Client: The target is a bacterial transposase: MIPVPGGVKVWLATGHTDMRKGFPGLSLMVQETLKRDPMCGHLFVFRGRGGGLIKVIWHDGQGACLFTKKLERGRFIWPSAADGTVVITPGQLGYLLEGIDWRMPQKTWRPTSVG

The starting antibody Fv, with HC and LC each numbered sequentially, is: VH: EVQLQQSGPELVKPGASVKMSCKASGYTFTDYVMHWVKQKPGQGLEWIGYIHAGYDRIKYNEKFKGKATLTSDKSSSTAYMELSSLTSEDSAVYYCARGDTLDYWGQGTLVTVSA VL: DIVMTQSPATLSVTPGDRVSLSCRASQSINNLLHWYRQKSHESPRLLIKYATTLQSGIPSRFSGSGSGSDFTLSINSVEPEDVGVYYCQNDALGKSTFGSGTKLEIK

Co-folded model of the target and the binder:
């Protein structure tokens, strides 16, 4: 599970990204495409052409982090914003990671946490 | 009820240093960046830098490197800014402001540099 | 560094007027632009974040538009309380740059 503190924003790159990129390549995209500082502590999320693979990068104060999730089937529901980025909430990220439609203006559904 | 309470006005001599504070309440201090902004009398806003207490990250506007030093105290939820080698050009109101979008601002600290 | 250019410098209007304030970035900043109003002797107040999103508690007469390098703040019916200086702010690359401001006055 990705830790998302209350003040952290989640930046989605709209469209698709070459998923062969590792942290250095995705970090460069944060700077050049998203116009954000990859070291800022926020999460940056990228989706592949097939829609079933995402990567999330961030810095947590100690180091660079990369999270990858590949669906066995189906696609992650993704924004179509024209400006190439969308900021979502931590709750919306939870819905996105569960494959739920996070764009719905309904009561927030949260992933069940097993501690 | 997010609040940013800044320290009181300072009257200081050229060449001295001053340290001002910004005490945060109503949110988790370590989850958000704190920005500092300068405003000379009758003039616009000028960004100094930010500190993220949770990730121990500091970023400065190049213009203020060597002039401003940002620190924080997690236990008291307080951000600090020290200005060194004061000149009349440093006479201004200095604001702290929270988050990437500067959604909450302190009331400002007036610094007057006078011989 | 990215230069933010605001126009006009001063706008004198009558209550009820529709007004638009311009902010231009020297290069694309996507939607990483925020708008603030500063009333006399007060701290700035966030009005619009990410170019188009109205901040909670801000009247609906305020709206923002644009992306890339050209941005507009609109007030569809100016009220006397809207007097102040309006600043745009670039948030790209973790560096902040403010425009020089547009002063809104009531005739």
């Amino acid at each position: 599970m990705i830790p998302v503190p209350g003040g952290v924003k989640v930046w989605l790159a709209t469209g698709h990204t070459d998923m062969r990129k590792g942290f250095p390549g995705l970090s460069l995209m944060v700077q050049e495409t998203l116009k954000r500082d990859p070291m800022c502590g926020h999460l940056f999320v990228f989706r592949g052409r097939g829609g079933g693979l995402i990567k999330v990068i961030w810095h947590d104060g100690q180091g660079a982090c990369l999270f990858t999730k590949k669906l066995e089937r189906g696609r992650f529901i993704w924004p179509s914003a024209a400006d190439g980025t969308v900021v979502i909430t931590p709750g919306q990220l939870g819905y996105l990671l569960e494959g739920i439609d996070w764009r719905m203006p309904q009561k927030t559904w949260r992933p069940t946490s097993v501690g | 009820e997010v609040q940013l309470q800044q320290s009181g006005p300072e009257l200081v001599k050229p060449g001295a240093s001053v340290k001002m504070s910004c005490k945060a309440s109503g949110y988790t201090f370590t989850d958000y960046v704190m920005h500092w902004v300068k405003q000379k009398p009758g003039q616009g806003l000028e960004w100094i830098g930010y500190i993220h207490a949770g990730y121990d990250r500091i970023k400065y506007n190049e213009k203020f490197k060597g002039k401003a030093t940002l620190t924080s105290d997690k236990s008291s939820s307080t951000a600090y800014m020290e200005l060194s080698s004061l000149t009349s050009e440093d006479s201004a109101v200095y604001y702290c402001a929270r988050g990437d979008t500067l959604d909450y601002w302190g009331q400002g600290t007036l610094v007057t540099v006078s011989a | 560094d990215i230069v933010m250019t605001q126009s006009p410098a001063t706008l004198s209007v009558t209550p009820g007027d529709r007004v638009s304030l311009s902010c231009r970035a020297s290069q694309s900043i996507n939607n990483l632009l925020h708008w603030y109003r500063q009333k006399s002797h007060e701290s700035p107040r966030l009005l619009i974040k990410y170019a188009t999103t109205l901040q909670s508690g801000i009247p609906s007469r305020f709206s923002g538009s644009g992306s890339g390098s050209d941005f507009t703040l609109s007030i569809n019916s100016v009220e006397p309380e809207d007097v102040g200086v309006y600043y745009c702010q670039n948030d790209a690359l973790g560096k902040s740059t403010f425009g020089s401001g547009t002063k809104l006055e009531i005739k």

Consultant: All structures and outcomes here are computed, and none has been checked by experiment.

Client: LC Leu93, in CDR-L3, packs against target Gln31, Lys35 and Arg36 and shares a backbone hydrogen bond with Lys35. Which way does affinity move with Leu93 to Ser?

Consultant: Downward, in the prediction. No reliable pose emerges, so the cause is uncertain, though serine offers little nonpolar surface.

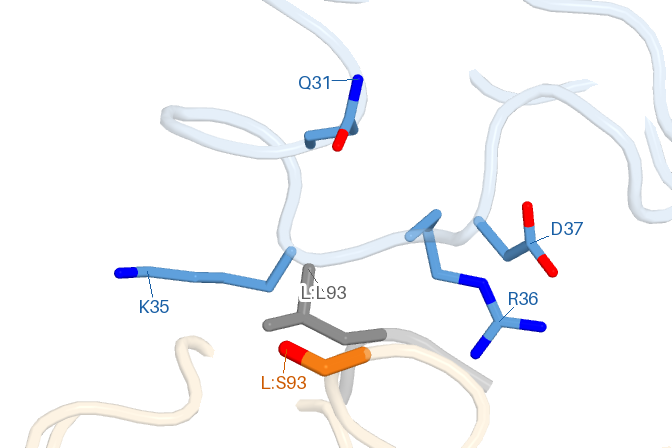
LC Leu93 to Ser near target Gln31, Lys35 and Arg36, with the old side chain gray, the new orange and target residues blue. Here and below, any dashes link polar atoms that lie close in one sampled model; the discussion ignores those that don't recur across predictions.

Client: In CDR-H2, HC Tyr55 lies against target Gly41, Asp60 and Gly61, and HC Arg57 against Met39. Does Tyr55 to Thr with Arg57 to Gln weaken the interaction?

Consultant: Yes, the predicted interaction weakens greatly, with no trustworthy pose. Shorter side chains may fail to reach these target loops, but neither substitution can be singled out.

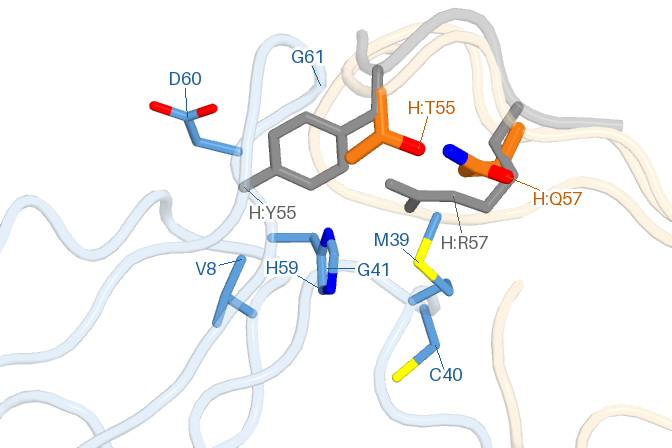
HC Tyr55 to Thr and Arg57 to Gln, overlaid on the earlier pose, near target Met39, Gly41, Asp60 and Gly61.

Client: Does LC Leu93 to Val, beside target Gln31, Lys35 and Arg36, undermine what the running best does well?

Consultant: Yes, it undermines predicted binding. Valine keeps the backbone bond and packing with Lys35 but loses Gln31 and Arg36, probably through shorter reach. The starting design remains the running best.

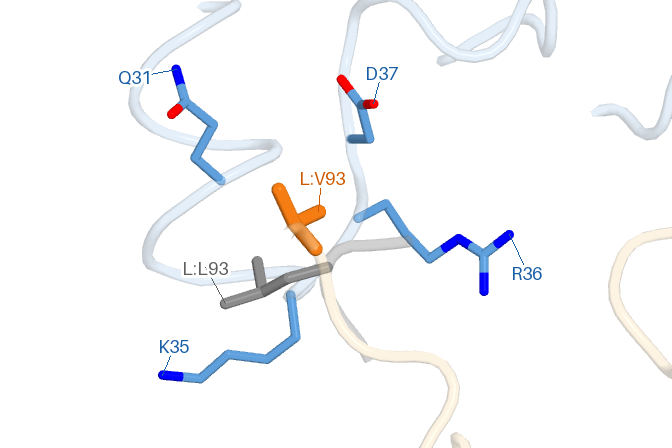
LC Leu93 to Val near target Gln31, Lys35 and Arg36.

Client: LC Gly94 just grazes target Asp37. Is the Gly94 to Asp candidate worse at binding?

Consultant: Yes, it is predicted to be worse. The new carboxylate sits near Asp37, and repulsion may explain why the pose shifts. CDR-H2 gains some contacts, but HC Asp31 and Tyr32 lose hold of target Gly6 and Gly7.

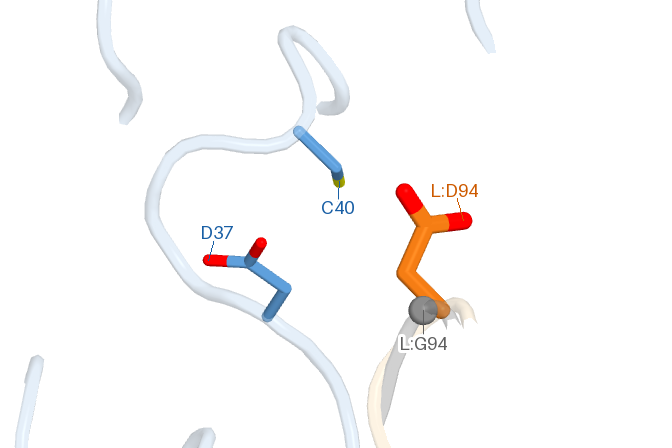
LC Gly94 to Asp near target Asp37 and Cys40.

Client: LC Ala92 hardly reaches target Lys35. Is Ala92 to Val an upgrade?

Consultant: Yes, it's a predicted upgrade and becomes the running best. Valine packs against Lys35, plausibly using lysine's hydrocarbon stem, although LC Asp91 loses its backbone hydrogen bond to target Arg36.

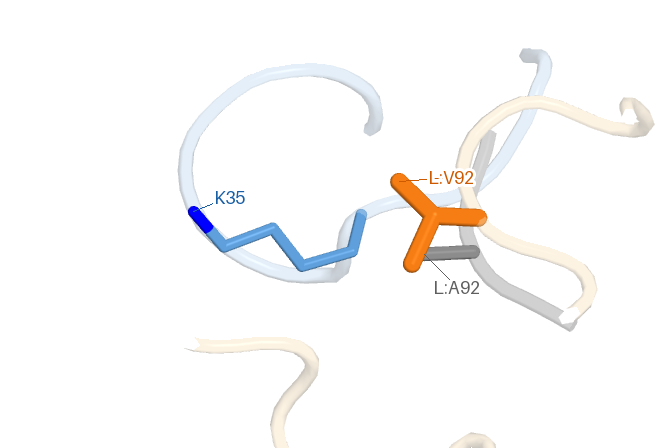
LC Ala92 to Val beside target Lys35.

Client: HC His52, in CDR-H2, brushes target Cys40. Would you expect His52 to Tyr to destabilise the complex?

Consultant: Yes, the complex is likely destabilised, so the substitution is dropped. Tyrosine packs against Cys40, but LC Asn30 stops packing against target Lys35. The larger ring may disturb the fit elsewhere.

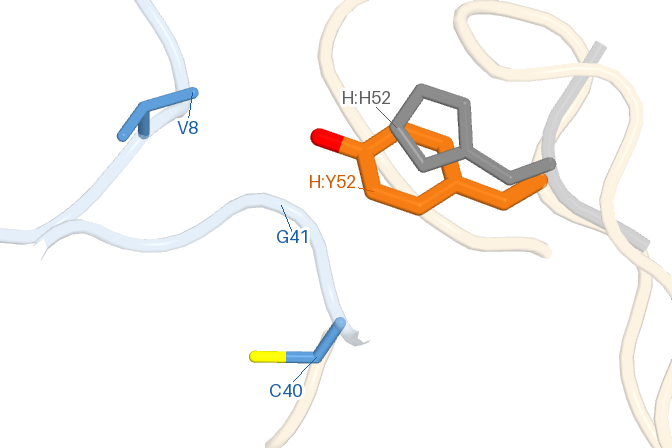
HC His52 to Tyr near target Val8, Cys40 and Gly41.

Client: In the running best, HC Arg57 forms a salt bridge with target Asp37, and both packs against Met39 and bonds to its backbone. Where does affinity go with Arg57 to Ile plus HC His52 to Tyr, beside Cys40?

Consultant: Upward, by prediction, making this the running best. Ile57 meets target Gly61, Tyr52 now rests on Pro5, and HC Tyr55 trades Gly61 for Pro5 and Val8. Since Tyr52 alone fares worse, isoleucine makes the difference here, perhaps by letting the rings settle against that nonpolar patch.

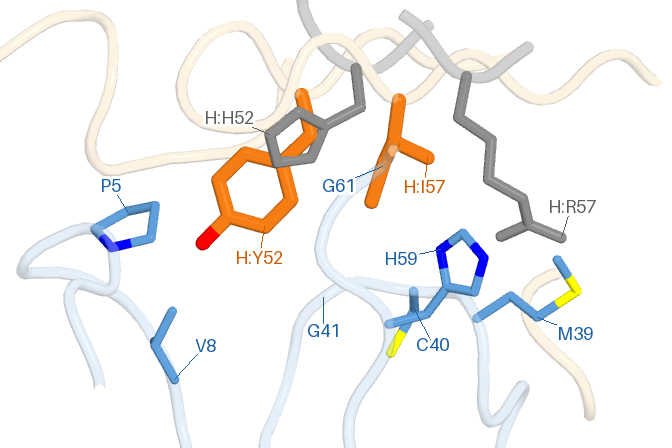
HC Arg57 to Ile and His52 to Tyr near target Pro5, Val8, Met39 and Gly61.

Client: LC Leu93 still touches target Gln31, Lys35 and Arg36. Does Leu93 to Asp weaken the interaction?

Consultant: Yes, the modelled interaction weakens. The backbone bond survives, but the packing goes and the carboxylate approaches target Asp37, which probably repels it.

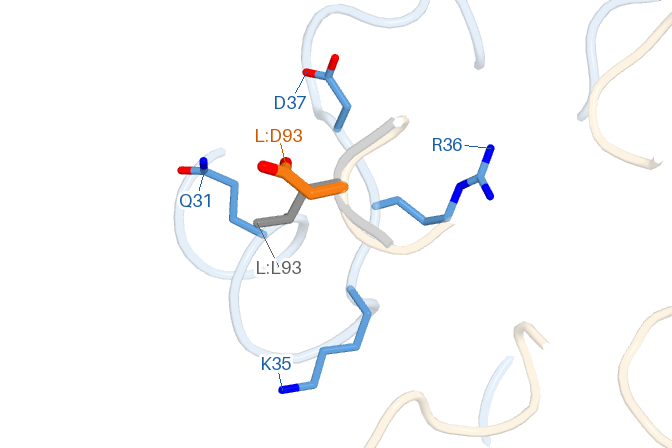
LC Leu93 to Asp near target Lys35, Arg36 and Asp37.

Client: HC Ile57 contacts target Gly61, while LC Leu32, in CDR-L1, nestles against Trp11, Lys35 and Arg36. Does Ile57 to Asn with Leu32 to Val undermine the running best?

Consultant: Yes, predicted binding suffers severely, and no dependable pose appears. Both remove nonpolar surface, so either or both could be responsible.

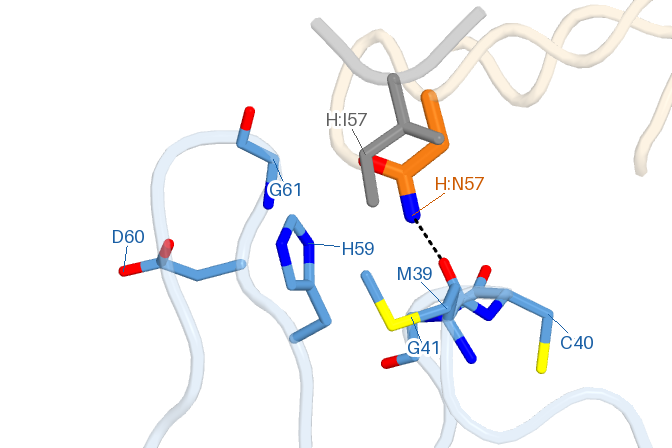
HC Ile57 to Asn near target Met39, Asp60 and Gly61.

Client: HC Asp31, in CDR-H1, packs against target Gly6 and hydrogen-bonds to the Gly6 and Gly7 backbone. Is Asp31 to Thr, with HC Ile57 to Phe beside Gly61, worse at binding?

Consultant: Yes, far worse in the prediction, with no credible pose. Threonine might disrupt those bonds, or phenylalanine might crowd the loop; this candidate cannot separate the two.

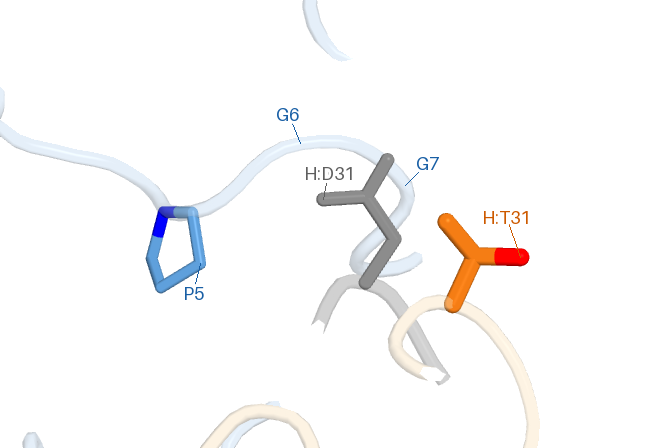
HC Asp31 to Thr near target Pro5, Gly6 and Gly7.

Client: HC Gly54 skims target Pro5. Is Gly54 to Asp an upgrade when paired with LC Leu93 to Ile, at the Gln31, Lys35 and Arg36 contact?

Consultant: No, it's a large predicted downgrade, and the pose is unresolved. A charge beside proline or a branch near the LC backbone could each fit poorly.

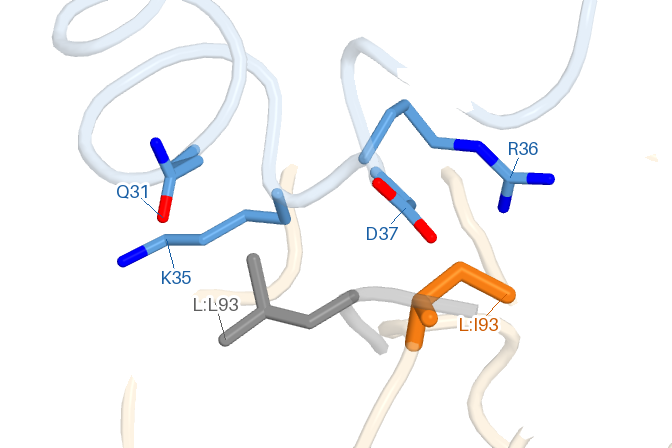
LC Leu93 to Ile near target Gln31, Lys35 and Arg36.

Client: HC Tyr32 rests on target Gly7, and LC Leu32 on Trp11, Lys35 and Arg36. Would HC Tyr32 to Glu with LC Leu32 to Phe destabilise the complex?

Consultant: No, stability likely stays about the same, and the running best stands. Phenylalanine keeps leucine's partners, while glutamate only grazes target Lys9. HC Asp31 gains packing on Gly7, but HC Asp100 loses its Arg36 salt bridge and LC Asn30 its Thr33 bond. The contacts don't fully explain the tie.

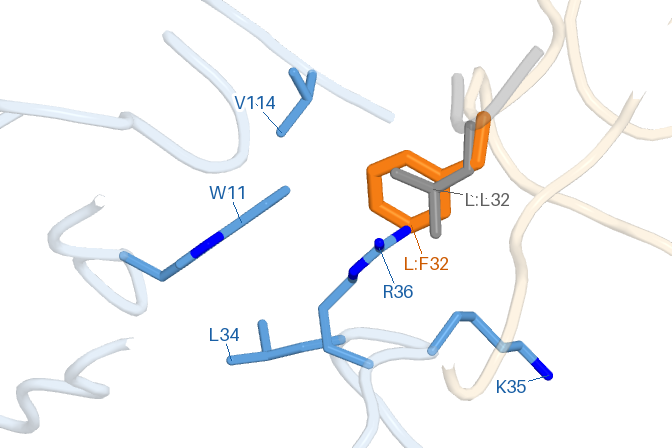
LC Leu32 to Phe near target Trp11, Lys35 and Arg36.

Client: HC Tyr50 lightly touches target Asp37 and Cys40. Which way does Tyr50 to Arg move affinity?

Consultant: Sharply downward, as predicted. Arginine forms a salt bridge with Asp37, but HC Tyr32 leaves target Gly7, Tyr52 leaves Pro5, and Tyr55 loses its Gly41 backbone bond. The new charge pair apparently cannot repay that disruption.

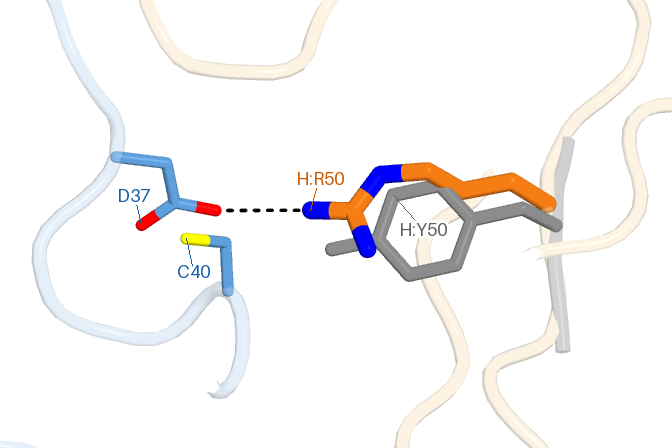
HC Tyr50 to Arg near target Asp37 and Cys40.

Client: HC Tyr52 packs against target Pro5, while HC Val33 and LC Ser96 make no lasting contact. Do Val33 to Glu, Tyr52 to Phe and Ser96 to Phe together weaken the interaction?

Consultant: No, the predicted interaction tightens, and this becomes the running best. Glu33 hydrogen-bonds to target His42, while HC Asp100 leaves His42 and forms a salt bridge with Lys9. Phe52 covers Pro5 and Val8, Phe96 has no steady partner, and LC Val92 stops packing against Lys35. Better polar pairing and ring packing may both help, but the credit cannot be divided.

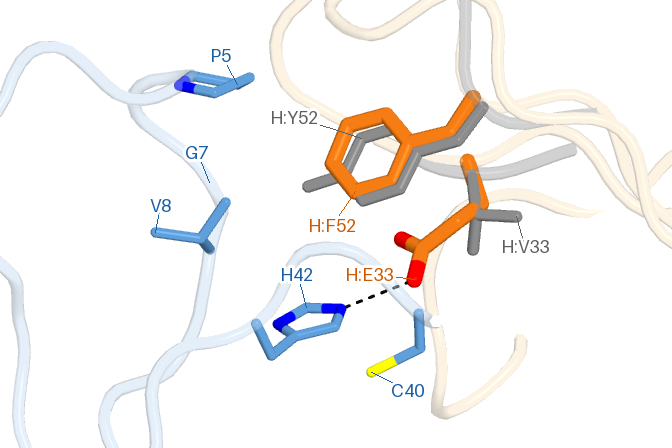
HC Tyr52 to Phe and Val33 to Glu near target Pro5, Val8 and His42.

Client: LC Leu93 now packs against target Gln31 and Lys35, retaining its backbone bond. Does Leu93 to Gly undermine the running best?

Consultant: No, it keeps pace in the prediction, though it is not carried forward. The backbone bond persists and LC Val92 regains Lys35, perhaps compensating. Leucine's side chain therefore seems dispensable in this background.

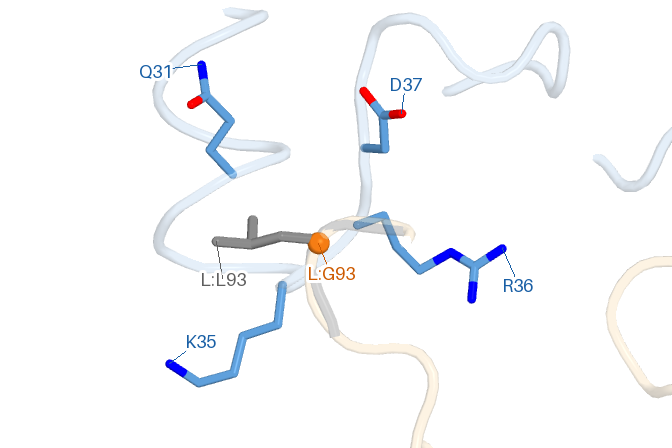
LC Leu93 to Gly near target Gln31 and Lys35.

Client: HC Thr30 and Gly54 both sit at the edge of target Pro5. Is Thr30 to Leu with Gly54 to Glu worse at binding?

Consultant: Yes, it is predicted to be worse. Leu30 remains peripheral, Glu54 packs against Pro5, and HC Tyr55 loses target Val8. Glutamate may intrude on the aromatic packing, though its effect isn't isolated.

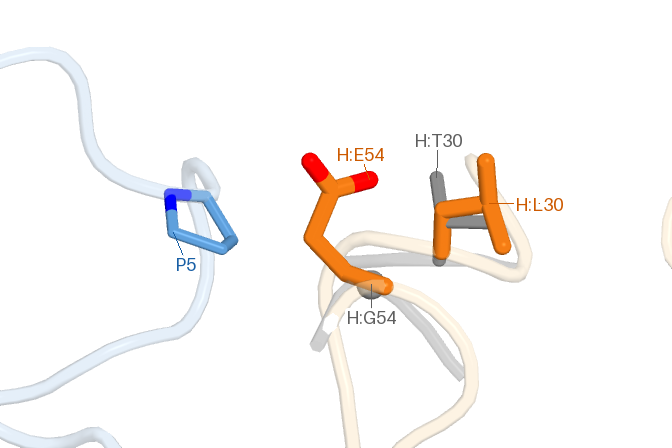
HC Thr30 to Leu and Gly54 to Glu near target Pro5.

Client: Which design comes out best overall?

Consultant: The one carrying HC Glu33, Phe52 and Ile57 with LC Val92 and Phe96. Its modelled interface is confident, and it is predicted to bind far better than the start: VH: EVQLQQSGPELVKPGASVKMSCKASGYTFTDYEMHWVKQKPGQGLEWIGYIFAGYDIIKYNEKFKGKATLTSDKSSSTAYMELSSLTSEDSAVYYCARGDTLDYWGQGTLVTVSA VL: DIVMTQSPATLSVTPGDRVSLSCRASQSINNLLHWYRQKSHESPRLLIKYATTLQSGIPSRFSGSGSGSDFTLSINSVEPEDVGVYYCQNDVLGKFTFGSGTKLEIK

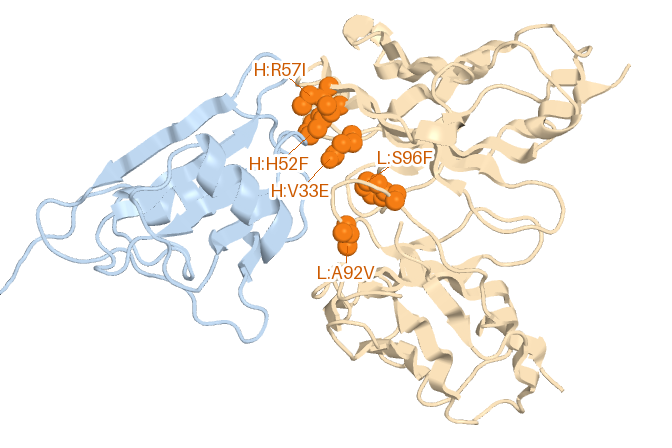
The final complex, with the target pale blue, the binder pale orange and side chains that differ from the start as orange spheres.

Client: What does this target want from a binder?

Consultant: The predictions favor aromatic rings at HC 52 and 55 over target Pro5 and Val8, paired with isoleucine at HC 57 against Gly61. They favor acidic side chains at HC 31 for the Gly6 backbone, HC 33 for His42, HC 100 for Lys9 and Arg36, and LC 91 for Arg36, with HC Lys59 facing Asp37.

Around target Trp11 and Lys35, they favor a sizeable hydrophobic residue at LC 32, supported by LC Tyr50 and Asn30. Valine at LC 92 helps when introduced, and LC 93 supplies a backbone bond to Lys35, with leucine or, in the final background, glycine.

They disfavor acids at LC 93 and 94, near target Asp37, and arginine at HC 50 despite its salt bridge. Acids at HC 54 and a smaller residue at HC 55 also look risky, though these appear only alongside other substitutions.